Interviewer: The target is acyl carrier protein from the Terrabacteria group: MENKKIMVGEVIKLISEVCEIPEEKISGKSNLTTDLELESLDIVTLISECEERYHITVPDKDIKTFQTVNDIVEYLNK

The starting antibody Fv, numbered sequentially along each chain, is: VH: EVQLVESGGGLVQPGGSLRLSCAASGYTISRYALHWVRQAPGKGLEWVGYNLPRIDETNYNEKFKGRFTISSDKSKNTAYLQMNSLRAEDTAVYYCSRQLGKNLLAYWGQGTLVTVSS VL: DIQMTQSPSSLSASVGDRVTITCRASQAISKRLAWYQQKPGKAPKLLIYSASKLQTGVPSRFSGSGSGTDFTLTISSLQPEDFATYYCQEYYNKPPTFGQGTKVEIK

Folding the sequences together gives this model.
């Protein structure tokens, strides 16, 4: 089994595709709600896409803990 | 493969009620918003609302608020549209559709016809 | 609510023709515009999202353009299977709203 580290750039591209935000406006430090202006629907959709793409399960209680793009990146690399 | 199958349509009198079902397969219904869209005969598409079970979020077109209720049952992988106080103008084919990305409706069922007539 | 106005409401064209359908939003919606194809008795099928991005499996003869309030769907060389009704849809605000539709018929 190969453990491949997921880079912030990959997650930025995913957010850009799913949420239709230009990549140049997204950084690892971007806050999902205040900087990227995502609503609950957007964040849940994004996490569900992460689950499909990266073959993981994110407990519902953990979704509210994501504040920044880096939080997602770090979660995916656990 | 994602598939959606609506059922529960039929003939109902004005003032009546009907519950439509949308059975999902190929994905877990709780993970994505599921929308209802209707189309009156010979007319265009009209959004009814959505439910995102994962966070218990439901949103309605204001036109239907109070008469229609959208819900889901995770154990049956099925969404529901409860329609009350039906009127002739509610006659339509009702589709369920799974959201892809930000409010894009990429996966559709075949629809179920509701006819409201005396 | 954002109102979406399509034109024309119907058109007749021959196989091989270039067909253009327009959609106007009552307010700016950036590029948050989708196009759907619907054949009689069938559910709508997503063709284009984000104004210009082709959905997977959609033939390259379909293209979309526009931003803000004015959007265009183009079919570069009409094929027999393209006779259908086409709808635009904004997904900028809730509720999402659809245009009235454009019926494309064979001449």
């Amino acid at each position: 089994m190969e453990n491949k580290k997921i880079m912030v750039g990959e997650v930025i591209k995913l957010i850009s595709e799913v949420c239709e935000i230009p990549e140049e406006k997204i950084s690892g430090k971007s806050n999902l709600t205040t900087d990227l202006e995502l609503e609950s629907l957007d964040i849940v959709t994004l996490i569900s896409e992460c689950e499909e793409r990266y073959h993981i399960t994110v407990p519902d209680k953990d979704i509210k803990t994501f504040q920044t793009v880096n939080d997602i990146v770090e979660y995916l690399n656990k | 493969e994602v598939q959606l199958v609506e059922s529960g349509g039929g003939l109902v009198q004005p003032g009546g009620s009907l519950r439509l079902s949308c059975a999902a397969s190929g994905y877990t219904i709780s993970r994505y918003a599921l929308h209802w869209v209707r189309q009156a005969p010979g007319k265009g598409l009209e959004w009814v609302g959505y439910n995102l079970p994962r966070i218990d979020e439901t949103n309605y077109n204001e036109k239907f608020k109070g008469r229609f209720t959208i819900s889901s049952d995770k154990s049956k992988n099925t969404a529901y549209l409860q329609m009350n106080s039906l009127r002739a103008e509610d006659t339509a084919v009702y589709y369920c559709s799974r959201q892809l990305g930000k409010n894009l409706l990429a996966y559709w069922g075949q629809g179920t016809l509701v006819t409201v007539s005396s | 609510d954002i109102q979406m106005t399509q034109s024309p409401s119907s058109l007749s064209a021959s196989v091989g023709d270039r067909v253009t359908i327009t959609c106007r939003a009552s307010q700016a919606i950036s590029k948050r515009l989708a196009w759907y194809q619907q054949k009689p008795g069938k559910a709508p099928k997503l063709l284009i999202y984000s104004a210009s991005k082709l959905q997977t499996g959609v033939p390259s003869r379909f293209s979309g353009s526009g931003s803000g309030t004015d959007f265009t769907l183009t079919i570069s060389s009409l094929q027999p299977e393209d006779f259908a009704t086409y709808y635009c849809q904004e997904y900028y605000n809730k509720p999402p709203t659809f245009g009235q539709g454009t019926k494309v018929e064979i001449k």

Designer: Every structure, and every gain, loss or tie in binding, is a computational estimate rather than a measurement.

Interviewer: Is the variant with glycine in place of VH Tyr50 predicted to retain less affinity than the starting design?

Designer: Yes, it retains less. The tyrosine rests against the target's Leu41, and glycine has no side chain to cover that hydrophobic residue. Contacts also shift around VH Tyr32, which loses its hydrogen bonds to target Ser48 and Glu52. The starting design remains the running best.

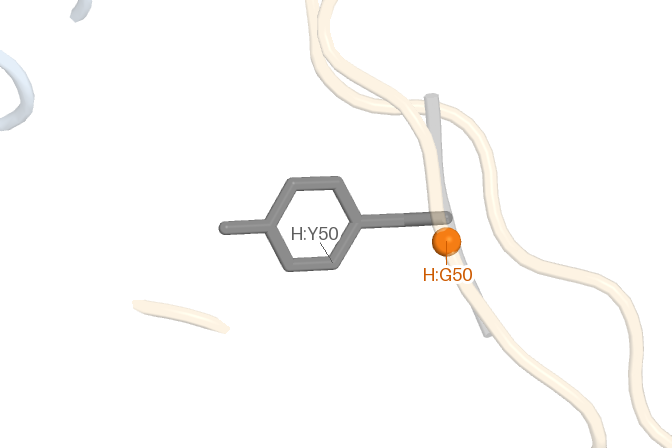
Glycine in place of VH Tyr50, with the old binder laid onto the new pose; close-ups show old side chains gray, new ones orange and target residues blue, though none is near enough here. Here and below, any dashes link polar atoms that lie close in one sampled model; only those that persist from model to model count as bonds in the text.

Interviewer: Is tyrosine in place of VH Gly101 expected to increase affinity?

Designer: Yes, an increase is expected. This glycine in CDR-H3 only grazes the target's Val18 and Thr45. Tyrosine packs against target Glu17, Val18 and Glu49 and hydrogen-bonds to Glu17 and Arg53. A ring with a polar tip seems to suit this mix of nonpolar and charged surface. The variant becomes the running best.

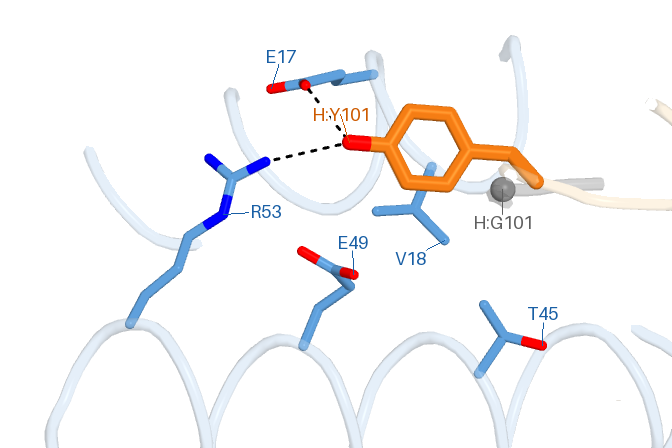
Tyrosine in place of VH Gly101, with target Glu17, Val18, Thr45, Glu49 and Arg53.

Interviewer: Would tyrosine in place of VH Ala33 disrupt binding?

Designer: Yes, predicted binding is severely disrupted. The alanine, in CDR-H1, sits at the edge of target Leu41. With tyrosine, the complex cannot be placed reliably, so there are no new contacts to interpret. The ring may simply be too large for the space.

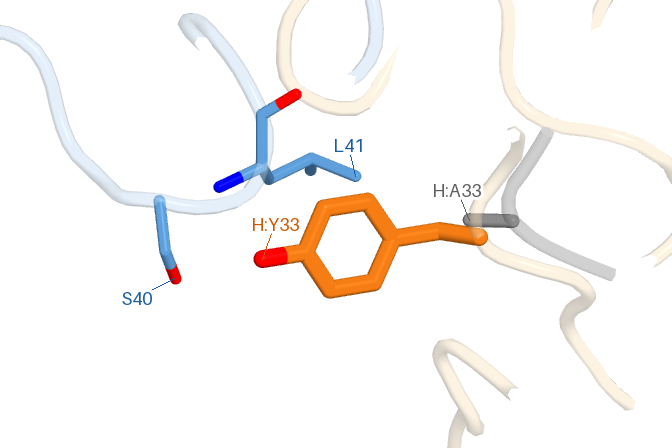
Tyrosine in place of VH Ala33, laid onto the earlier design's pose, with target Ser40 and Leu41.

Interviewer: Does a variant with lysine in place of VH Arg31 and glycine in place of VH Ala33 retain less predicted affinity?

Designer: Yes, much less. Lysine keeps the backbone hydrogen bond to target Ser48 and the salt bridge to Glu51, but loses arginine's packing on Glu51 and its bridge to Glu52. Glycine gives up the light touch on target Leu41, and VH Tyr101 lets go of target Glu17. Either substitution could be responsible.

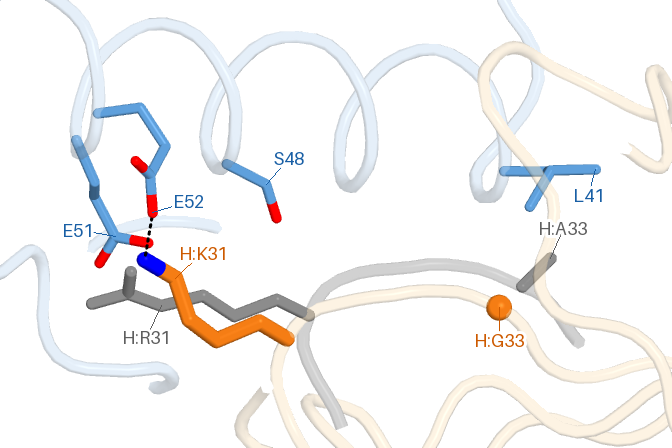
Lysine in place of VH Arg31 and glycine in place of VH Ala33, with target Leu41, Ser48, Glu51 and Glu52.

Interviewer: Is valine in place of VL Tyr91 expected to raise affinity?

Designer: No, a decrease is expected. This CDR-L3 tyrosine both packs against and hydrogen-bonds to Glu20, in a loop of the target. Valine is shorter, lacks a hydroxyl and makes no lasting contact, which probably explains the loss.

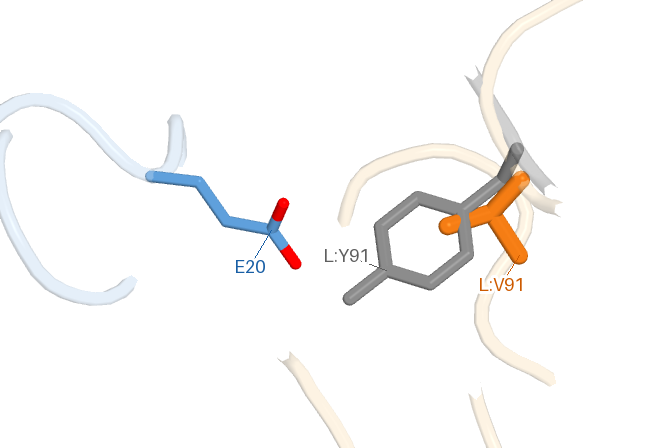
Valine in place of VL Tyr91, with target Glu20.

Interviewer: Would glutamate in place of VH Asn103 disturb binding?

Designer: No, binding looks undisturbed in the prediction. Both side chains only brush target Leu41. An extra negative charge could be costly near so acidic a target, but this position seems too loosely engaged for it to matter. The running best keeps asparagine.

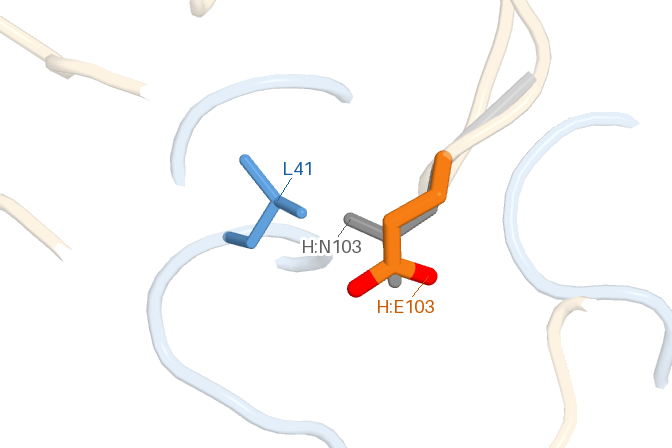
Glutamate in place of VH Asn103, with target Leu41.

Interviewer: Does the variant with alanine in place of VH Ile55 retain less affinity than the running best?

Designer: Yes, it is predicted to retain far less. Isoleucine in CDR-H2 packs against Val44 on a target helix, while alanine hardly reaches Val44 or Ser40. Neighbouring VH Arg54 also loses its packing on target Ile63. This hydrophobic patch appears to need more than a methyl group.

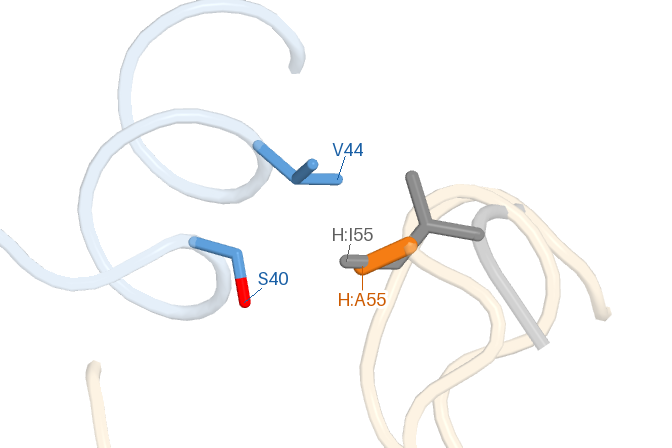
Alanine in place of VH Ile55, with target Ser40 and Val44.

Interviewer: Is asparagine in place of VH Lys102 expected to increase affinity?

Designer: No, affinity is expected to fall. Lysine lies against target Cys19 and forms a salt bridge with Asp42. The shorter, neutral asparagine does neither and just skims target Glu17, Val18 and Glu20. Both reach and positive charge probably count here.

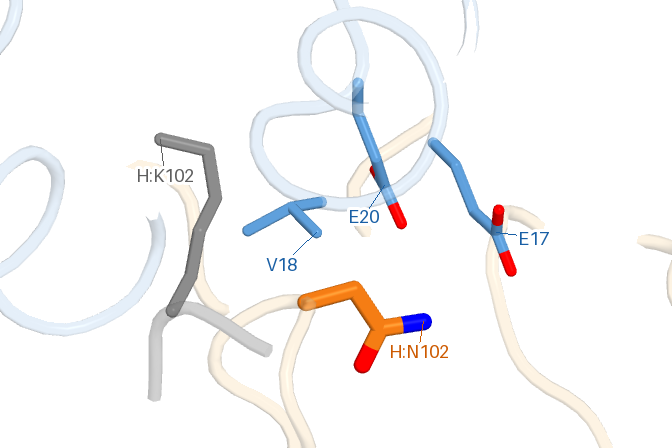
Asparagine in place of VH Lys102, with the old binder laid onto the new pose and target Glu17, Val18 and Glu20 drawn.

Interviewer: Would serine in place of VH Ala33, together with asparagine in place of VL Tyr91, disrupt binding?

Designer: Yes, modelled binding weakens. Serine grazes target Leu41 much as alanine does. Asparagine preserves the hydrogen bond to target Glu20 but loses the ring's packing. That hints that the hydrogen bond alone is insufficient, although the serine may share the blame.

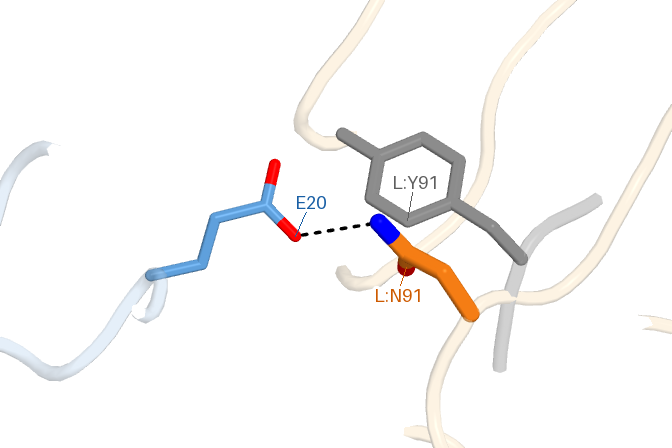
Asparagine in place of VL Tyr91, with target Glu20.

Interviewer: Does a variant with asparagine in place of VH Arg31 and valine in place of VH Ile55 retain less predicted affinity?

Designer: No, it holds more. Asparagine keeps the backbone hydrogen bond to target Ser48 but gives up the salt bridges to Glu51 and Glu52. Valine still packs on target Val44, and VH Lys102 gains packing on target Glu20. These contacts don't clearly explain the gain, and neither substitution can take the credit alone. Both enter the running best.

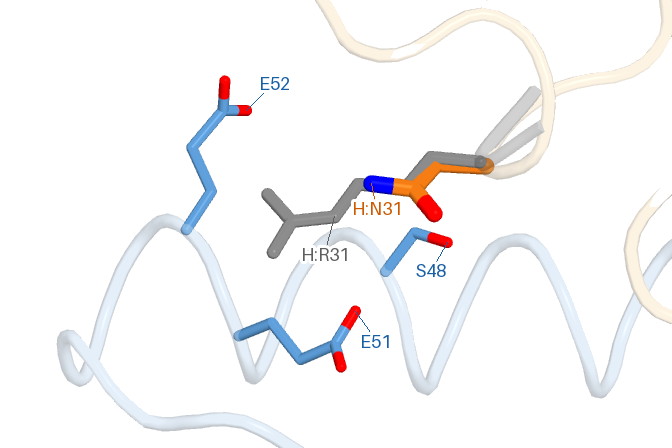
Asparagine in place of VH Arg31, with target Ser48, Glu51 and Glu52.

Interviewer: Are lysine in place of VH Asn31 and lysine in place of VL Arg32 expected to increase affinity?

Designer: No, a decrease is expected. VH Lys31 restores salt bridges to target Glu51 and Glu52. In CDR-L1, however, VL Arg32 hydrogen-bonds to the backbone of target Cys19 and Glu20 and forms a salt bridge with Glu20, and lysine keeps only the Cys19 bond. The new bridges may not make up for that looser grip.

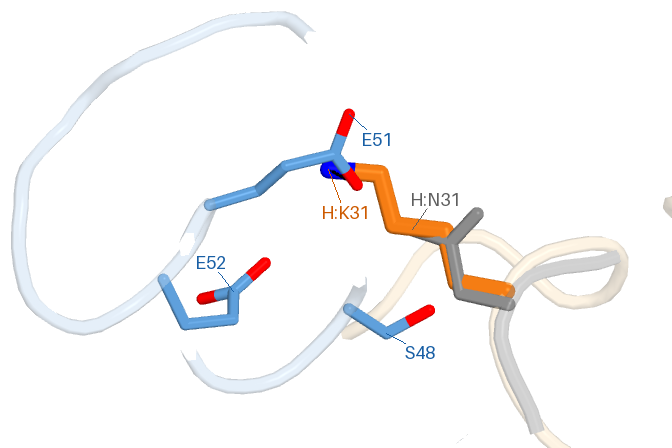
Lysine in place of VH Asn31, with target Ser48, Glu51 and Glu52.

Interviewer: Would lysine in place of VH Asn31, paired with proline in place of VH Asn103, disrupt binding?

Designer: Yes, the prediction is weaker binding. Lysine again bridges to target Glu51 and Glu52, while proline brushes Val18 instead of Leu41. Elsewhere, VH Tyr101 loses its hydrogen bond to target Arg53, and VH Lys102 and VL Arg32 lose their salt bridges. Proline's rigid backbone may reshape CDR-H3, though the pair doesn't isolate that effect.

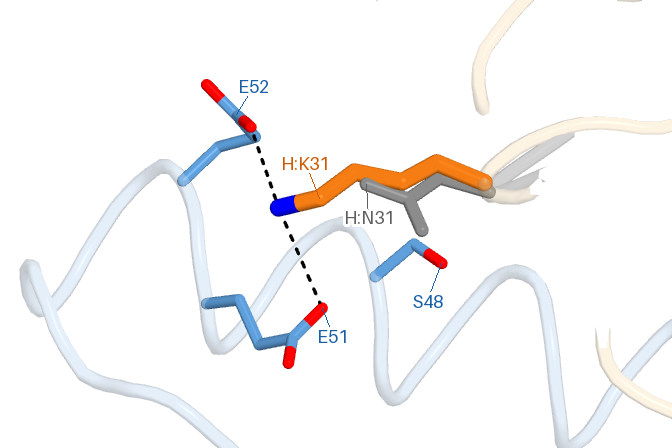
Lysine in place of VH Asn31, with target Ser48, Glu51 and Glu52.

Interviewer: Does a variant with isoleucine in place of VH Gln99 and glycine in place of VH Tyr101 retain less affinity?

Designer: Yes, far less is predicted. Isoleucine trades glutamine's hydrogen bond to target Thr45 for packing on it. Glycine surrenders the tyrosine's contacts with target Glu17, Val18, Glu49 and Arg53. Since tyrosine helped on its own earlier, its removal probably contributes, but isoleucine's share is unknown.

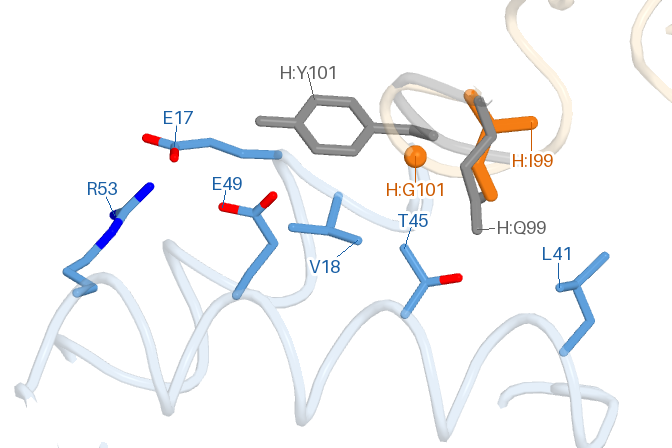
Isoleucine in place of VH Gln99 and glycine in place of VH Tyr101, with target Glu17, Val18, Leu41, Thr45, Glu49 and Arg53.

Interviewer: Is lysine in place of VL Arg32, on its own, expected to increase affinity?

Designer: No, a large decrease is expected. Lysine keeps the hydrogen bonds to the backbone of target Cys19 and Glu20 but loses the Glu20 salt bridge. VH Tyr101 also slips away from target Glu17 and Glu49. Charge alone seems insufficient: arginine's broad guanidinium group can engage several oxygens at once, which may suit this loop.

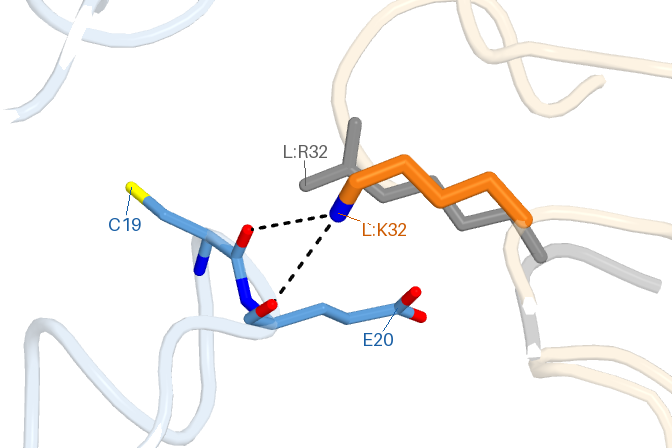
Lysine in place of VL Arg32, with target Cys19 and Glu20.

Interviewer: Would alanine in place of VH Thr28, along with lysine in place of VL Arg32, disrupt binding?

Designer: Yes, computed binding drops sharply. Neither threonine nor alanine holds a stable contact with the target, and the lysine now only grazes target Cys19 and Glu20. The lysine causes a large predicted loss by itself, so it is the likelier cause.

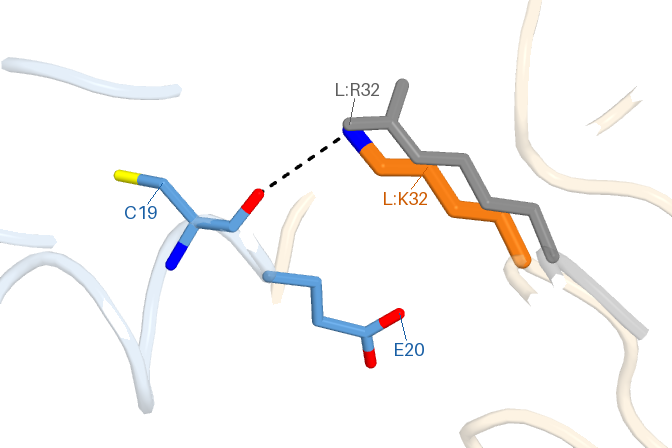
Lysine in place of VL Arg32, with target Cys19 and Glu20.

Interviewer: Does the variant with valine in place of VH Leu104 retain less affinity than the running best?

Designer: No, it is predicted to hold more. Leucine only brushes target Glu20, valine makes no persistent contact, and VL Ser50 loses its hydrogen bond to Glu20. The contacts don't explain the improvement; the smaller residue might help CDR-H3 settle. Valine joins the running best.

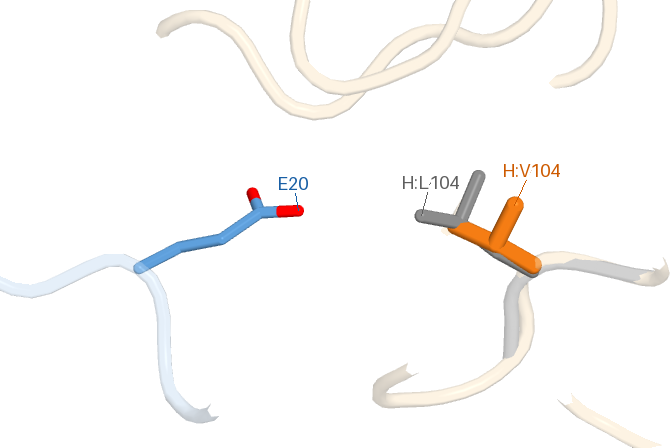
Valine in place of VH Leu104, with target Glu20.

Interviewer: Is phenylalanine in place of VH Tyr50 expected to increase affinity?

Designer: No, essentially no change is expected. Phenylalanine packs against target Leu41 as tyrosine does. VL Arg32 gains packing on target Glu20, while VL Lys94 loses its salt bridge to target Glu39. Taken with the glycine variant, this suggests that the ring matters and the hydroxyl is optional. Tyrosine stays.

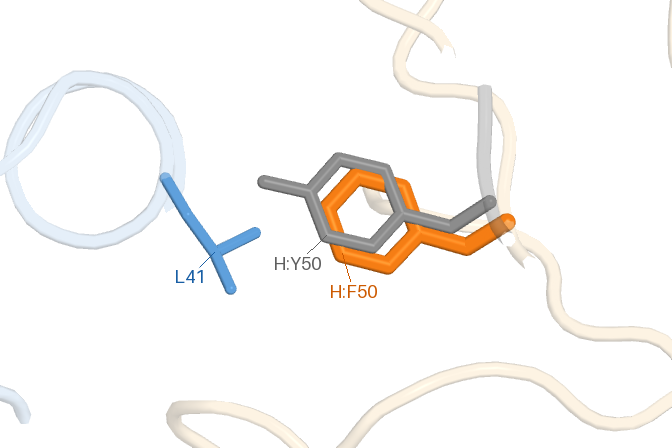
Phenylalanine in place of VH Tyr50, with target Leu41.

Interviewer: Would leucine in place of VL Tyr91 disrupt binding?

Designer: Yes, predicted binding is badly disrupted. Like valine, leucine loses both the hydrogen bond and the packing on target Glu20. VL Ser50 regains its bond to that glutamate, apparently without compensating. A purely aliphatic side chain seems a poor partner for the carboxylate.

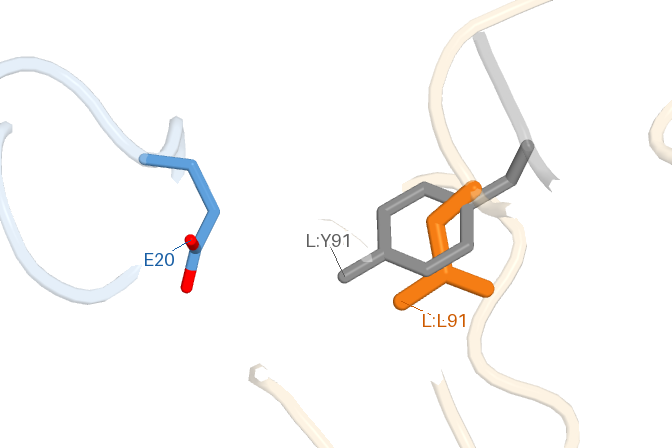
Leucine in place of VL Tyr91, with target Glu20.

Interviewer: Which design comes out best overall?

Designer: The one carrying Asn31, Val55, Tyr101 and Val104, all in VH. It is predicted to bind far better than the starting design, with a confidently modelled interface.

Its sequence is: VH: EVQLVESGGGLVQPGGSLRLSCAASGYTISNYALHWVRQAPGKGLEWVGYNLPRVDETNYNEKFKGRFTISSDKSKNTAYLQMNSLRAEDTAVYYCSRQLYKNVLAYWGQGTLVTVSS VL: DIQMTQSPSSLSASVGDRVTITCRASQAISKRLAWYQQKPGKAPKLLIYSASKLQTGVPSRFSGSGSGTDFTLTISSLQPEDFATYYCQEYYNKPPTFGQGTKVEIK

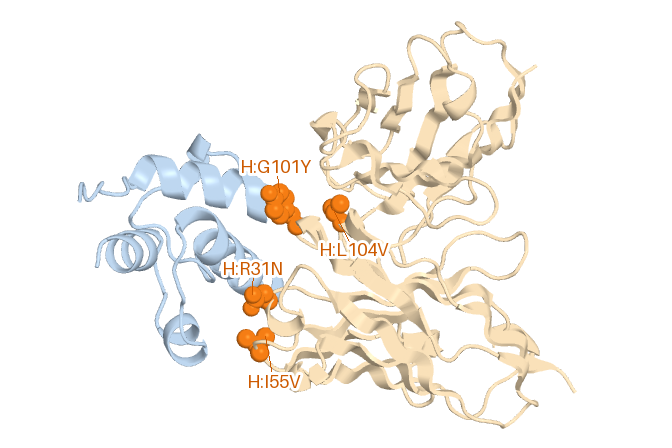
The whole final complex, with the target pale blue, the binder pale orange and side chains that differ from the start as orange spheres.

Interviewer: What does this target want from a binder?

Designer: The predictions favor hydrophobic cover for the target's Leu41 and Val44: an aromatic ring at VH position 50 and a branched side chain, valine or isoleucine, at VH position 55. VH Leu52 and VH Arg54 also pack there, with the arginine bridging to target Glu51 and Asp60, though neither is varied.

They favor tyrosine at VH position 101, spanning target Glu17, Val18, Glu49 and Arg53, and lysine at VH position 102 for target Asp42. Around target Glu20, they favor VL Arg32 and VL Tyr91. Away from direct contact, valine is preferred to leucine at VH position 104.

Positive charge seems to help only where it fits: neutral VH Asn31 serves in the best design, and no variant with lysine there improves. The predictions argue against tyrosine at VH position 33, glycine at VH position 50, alanine at VH position 55, asparagine at VH position 102, lysine in place of VL Arg32, and aliphatic residues in place of VL Tyr91.